# A minibinder against Mu-like prophage protein gp16

The surface covered by this binder lay mostly on helices near the N-terminus of its target, Mu-like prophage protein gp16 from Hyphomicrobiales. It combined leucine, alanine and isoleucine side chains with a histidine, several lysines and arginines, and a few acids. The binder, an 83-residue minibinder, laid two helices across it.

Target sequence: MSRYLAQIHIAKKDLALDEDSYRAVLKRVAGKSSAKDLSEAQRLRVVTEFKRLGWEPKKQGGAFRPASSKGYVRKLYALAKNLDDLGYWEAPYKEALRSFVKNRSDVDDPEWLTYDQATPLIEALKEIEGRLLG

Starting binder sequence: MSPEEMEEALDDTYDRAADAVVDVYLGPSGLSYDELVERMDAFEERFLPKLEALKERFAADPGMPREQMLAILDALLEEVRAQ

A model of the two together, with the target as the first chain:
């Protein structure tokens, strides 16, 4: 997945990093001098570091969603967003989450899940995230 | 050119080529983010083998002048910029 590669080079330009500063970030975060040598998990770590340094990605993957009052629904959306950052979904991540939930629980909207229905979905998403992070 | 200098030149060529793909998106092209991601996938798939082939070629000819090696890398970069 080249989503993180695109984000790295967008962030490099948005932060106005010269080559020395850019390479210093890659070296500090992943021990490499070029993005060509980074795994997808390492590329995500570099993107996360750029965000820590002040990079604010423009709206590239989704609409802003109002927070749910239900903690387990908020957790589902957070995990789906993490998987989106890892390149897991082929669709916008909110739509992908709706499909994931529908396919496994027959519930059309994550907001309508009960706690008991959400728990195995949360664990499934955590497991996927762990495998992708390696 | 030392092995370290060669690796730095290869890294620089890759990063500048990736920057060129992103620059099309950031410019007035009208590319969507999804189209950028598709272009980055295609770029990486096509460019890495070419870069590895040049790395092998340079390693097989240690007598090649530094200036010639850099010119070959620059020509590869300019292919990306022309697309």

All structures and binding changes here were predicted by computation, not observed in experiments. Each mutant was made from the current lead, the best design up to that point, and compared with it. Mutations always refer to binder residues.

## The first helix and the target's charged patch

The mutation D15->F replaced an aspartate that rested on target H9, formed a salt bridge with R23 and hydrogen-bonded to S34, close to the acidic E19. This mutant was predicted to bind worse. It could not be placed reliably on the target, but a large nonpolar ring probably suited these polar neighbours poorly.

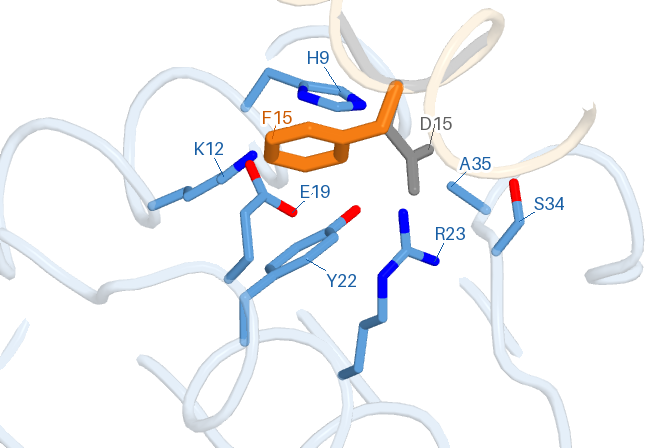
D15->F overlaid on the lead's pose, with the old side chain gray, the new one orange, and target residues including H9, R23 and S34 blue. In every panel, a dashed line is a polar contact in that particular model; only those that persist from model to model count as bonds in the text.

Y14->D exchanged a ring lying against target K36 for a short acid. With it in place, predicted binding was far weaker. No dependable pose emerged, though the result suggested that nonpolar bulk mattered more here than a charge complementary to lysine.

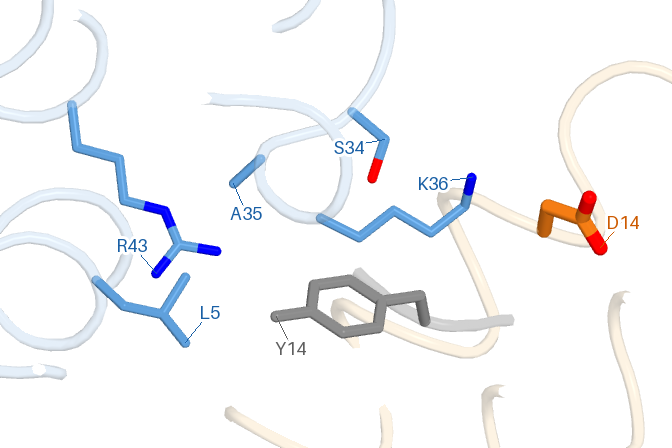
Y14->D overlaid on the lead's pose, near target L5 and K36.

D11->H altered an aspartate that touched target S34 and paired with K36, despite the nearby acid D37. In this mutant, the modelled interaction was disfavoured. The histidine met target S34 and K36 and hydrogen-bonded to D37, which apparently did not repay the lost salt bridge.

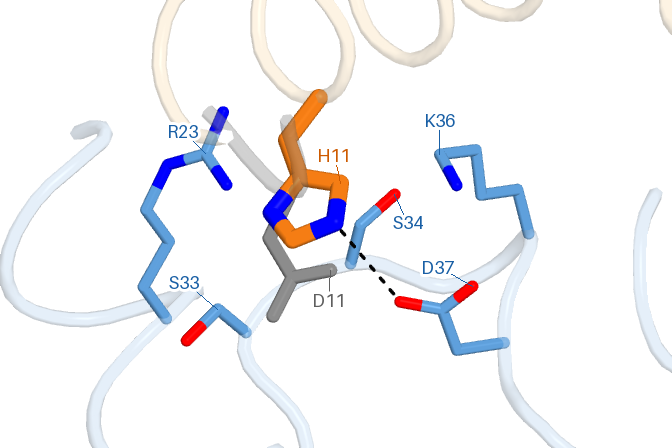
D11->H beside target S34, K36 and D37.

## Both helices along the target's N-terminal helix

D12->E came with M40->E. The aspartate had paired with target R23, while the methionine, on the second helix, had covered target L5 and A6. The predicted change in binding was a large decrease. The pose was uncertain; putting a charge against nonpolar side chains seemed the likelier cause, although neither mutation was tested alone.

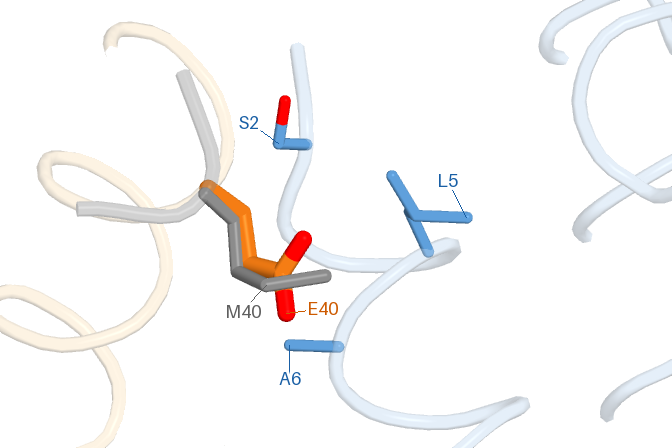
M40->E overlaid on the lead's pose, near target S2, L5 and A6.

Y33->L removed a second-helix ring that contacted target R3 and Q60 and hydrogen-bonded to Q7. The mutation made the design a poorer binder in the prediction. Its contacts could not be assigned, but leucine may have lacked the reach and flat face of the ring.

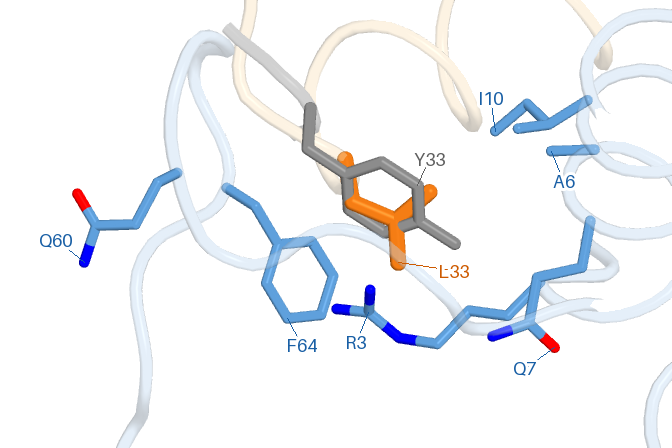
Y33->L among target R3, Q7, I10 and Q60.

V22->L enlarged a first-helix valine seated on target H9 and I10. This mutant was expected to bind worse. There was no trustworthy structure to inspect, so crowding by the longer side chain remained an inference.

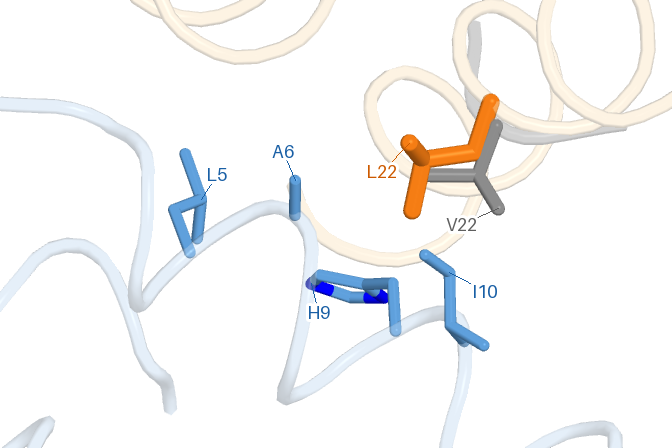
V22->L overlaid on the lead's pose, near target H9 and I10.

## Contacts around target K36 and H9

Y14->E and V37->N together replaced the ring against target K36 and a valine against target R3. With both in place, computed binding was weaker. The complex was not reliably defined. Each mutation made a packing side chain more polar, and either could have been responsible.

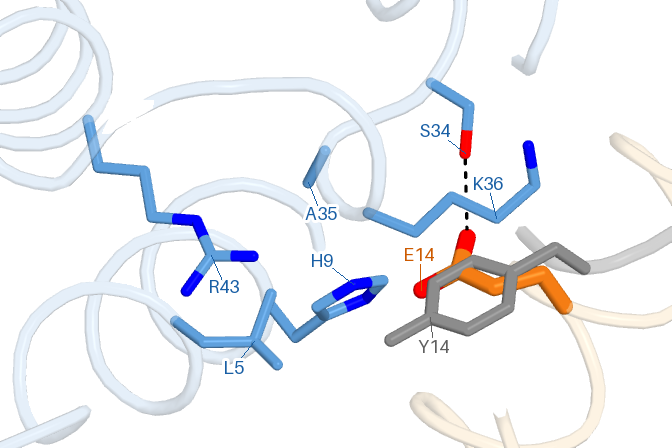
Y14->E near target L5, K36 and R43.

D11->A and D15->Y changed the aspartates that paired with target K36 and R23, respectively. Interaction was predicted to be strongly disfavoured, and no convincing pose was found. Losing the K36 pairing while forcing a ring into a polar site plausibly combined two penalties.

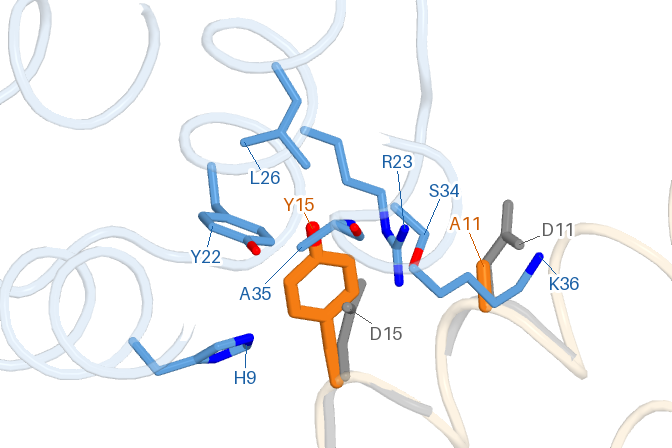
D11->A and D15->Y overlaid on the lead's pose, near target H9, R23 and K36.

V22->Y put an aromatic ring where valine had met target H9 and I10. The computed effect on binding was a large drop. Placement was again uncertain, but the trend from valine through leucine to tyrosine suggested a site with little spare room.

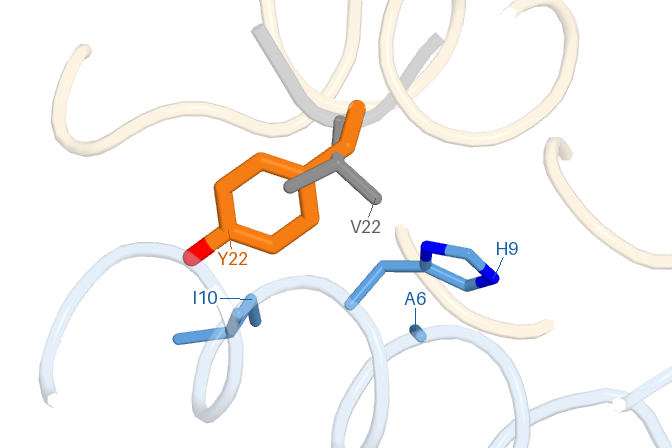
V22->Y overlaid on the lead's pose, near target A6, H9 and I10.

D19->H replaced an aspartate that hydrogen-bonded to target H9 and formed a salt bridge with K12. This made the design bind less well, by prediction. The histidine only leaned on target K13, so the loss of both polar links was the likely cost.

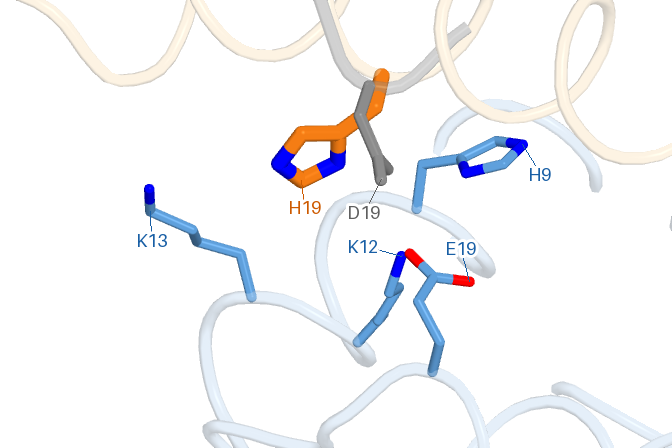
D19->H beside target H9, K12 and K13.

L10->D accompanied V37->Q; the leucine had only grazed target K36, and the valine had rested on target R3. This mutant was predicted to bind far worse and gave no reliable pose. The leucine's marginal contact explained little. Aspartate might have destabilised the binder's own helix, or glutamine might have spoiled the packing on R3.

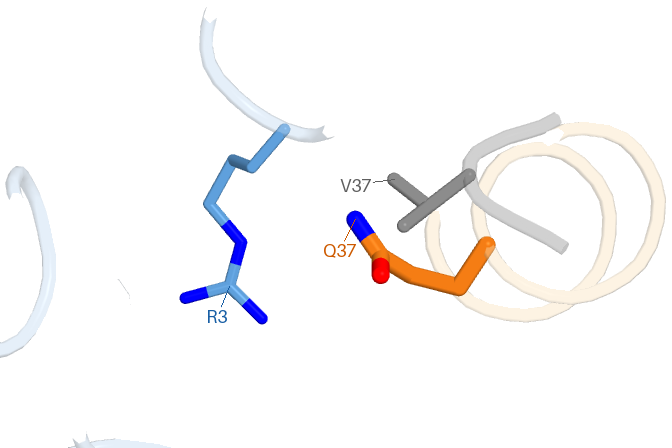
V37->Q overlaid on the lead's pose, beside target R3.

## Between target L5 and R23

Y14->F, still made on the starting design, removed only the hydroxyl from the ring against target K36. With it in place, predicted binding was far stronger, and this mutant became the current lead. Phenylalanine kept the K36 contact and also reached target L5. A wholly nonpolar ring probably fitted better between that leucine and the lysine's hydrocarbon stem.

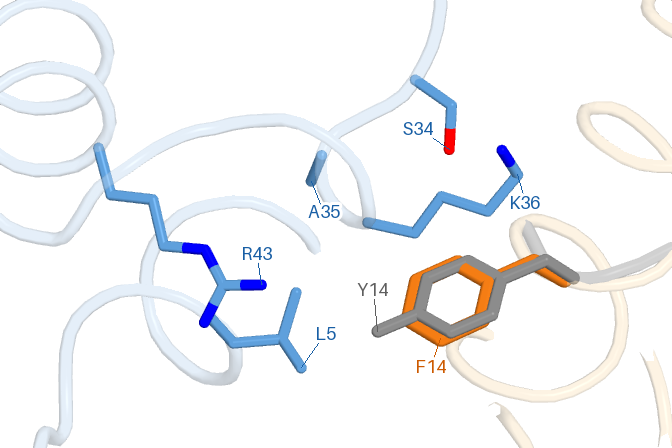
Y14->F near target L5, A35 and K36.

D12->W and D15->S replaced both aspartates paired with target R23, the second of which also met H9 and S34. The modelled interaction was essentially unaffected, and neither mutation was kept. Tryptophan lay against target E19, while serine hydrogen-bonded to target K12 and E19. These contacts may have offset the lost salt bridges.

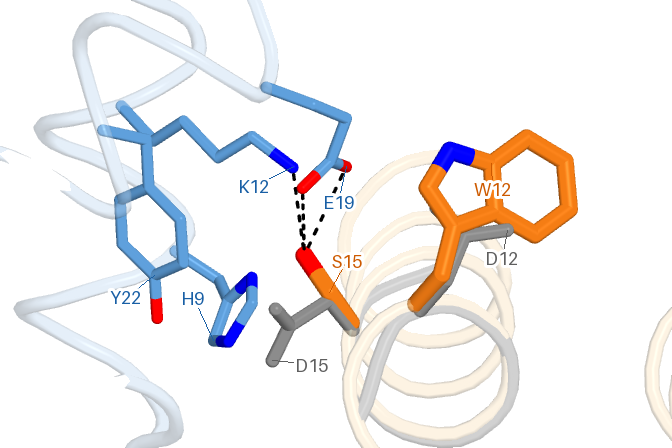
D12->W and D15->S near target K12 and E19, with the earlier binder overlaid on the new pose.

F14->I was combined with E44->L. The ring had contacted target L5 and K36, and the glutamate had touched target L5 and paired with R43. The predicted change in binding was a steep decline, with no well-defined complex. Loss of the ring, the salt bridge or both could have accounted for it.

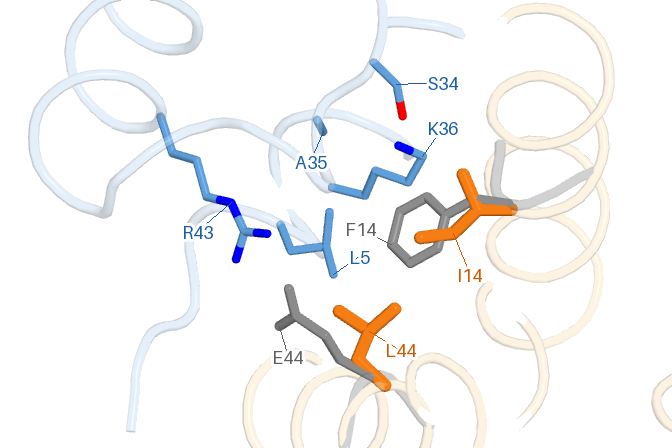
F14->I and E44->L overlaid on the lead's pose, near target L5, K36 and R43.

D15->E lengthened the acid beside target H9, R23 and S34, while Y33->F trimmed the tyrosine that met target R3, Q7 and Q60. Together they made the design a better predicted binder, and both joined F14 in the current lead.

The glutamate lay against target R23 without the former salt bridge, and hydrogen-bonded to target H9, Y22, S34 and the backbone of A35. The phenylalanine gave up the hydrogen bond to target Q7 and packed against R3, Q7 and I10. Longer polar reach and added nonpolar contact were both plausible benefits, but their contributions could not be separated.

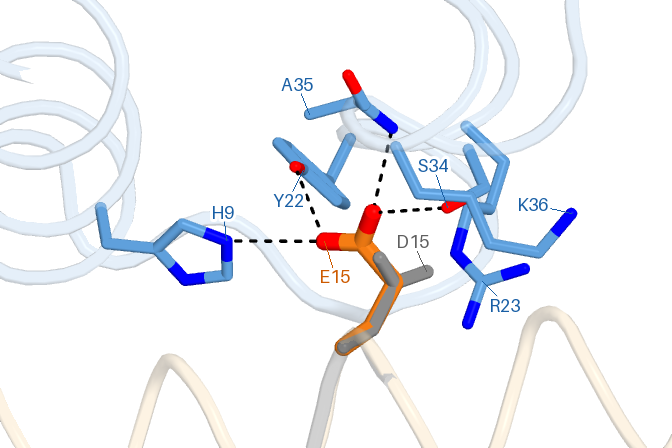
D15->E among target H9, Y22, R23, S34 and A35, with the earlier binder overlaid on the new pose.

## From target H9 to K13

A18->L enlarged a small side chain facing target H9. This mutant was expected to bind far worse. Leucine reached target L5 as well as H9, but binder F14 traded target L5 for A35, and binder L36 and L48 lost contact with target I10 and K36, respectively. The added bulk seemed to disturb packing across the interface.

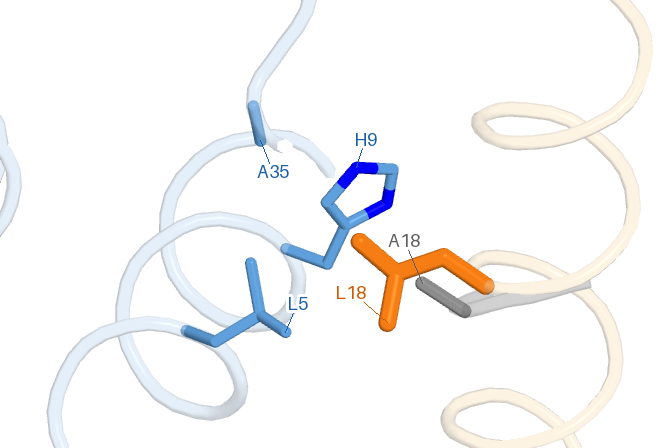
A18->L beside target L5, H9 and A35.

L26->E placed an acid where leucine had lain along target K13. With it in place, computed binding was weaker. The glutamate still touched K13 and paired with target K58, but sat near target D14, while binder D19 lost its salt bridge to K13. Repulsion and that lost pairing may have outweighed the new one.

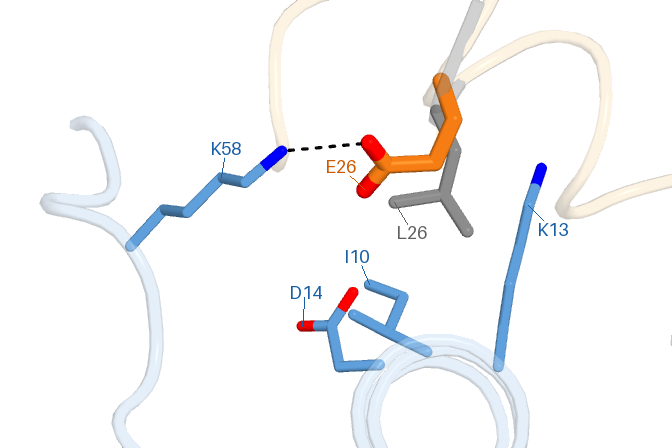
L26->E near target K13, D14 and K58, with the earlier binder overlaid on the new pose.

## The interface as a whole

The best design carried Y14->F, D15->E and Y33->F, and was predicted to bind far better than the start.

Final binder sequence: MSPEEMEEALDDTFERAADAVVDVYLGPSGLSFDELVERMDAFEERFLPKLEALKERFAADPGMPREQMLAILDALLEEVRAQ

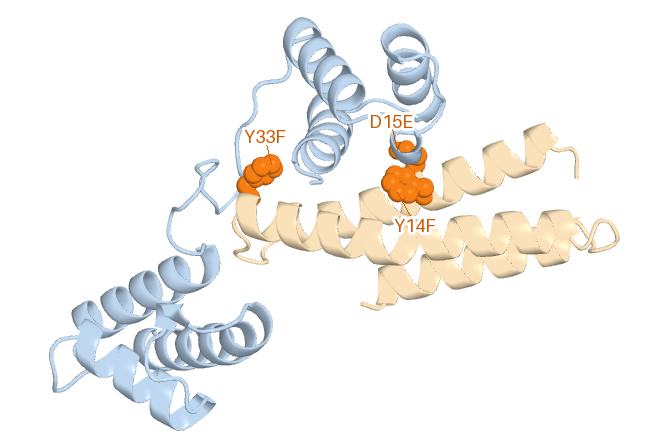
The final complex, with the target pale blue, the binder pale orange and the side chains changed from the start shown as orange spheres.

The predictions favoured a nonpolar aromatic ring at binder position 14, against target L5 and K36, the only gain traced to a single mutation. They also favoured, as a pair, a hydrogen-bonding glutamate at 15 and a phenylalanine at 33. Binder positions 18 and 22, over target H9 and I10, did best as small nonpolar residues, and the aspartates at 11 and 19, facing target lysines, outperformed histidine. Binder L10, V37, M40 and E44 looked worth keeping, though only double mutants tested them.

The changes to avoid, by these predictions, were acids at binder positions 14 and 26, aromatic rings at 15, loss of the ring at 33, and extra bulk at 18 or 22.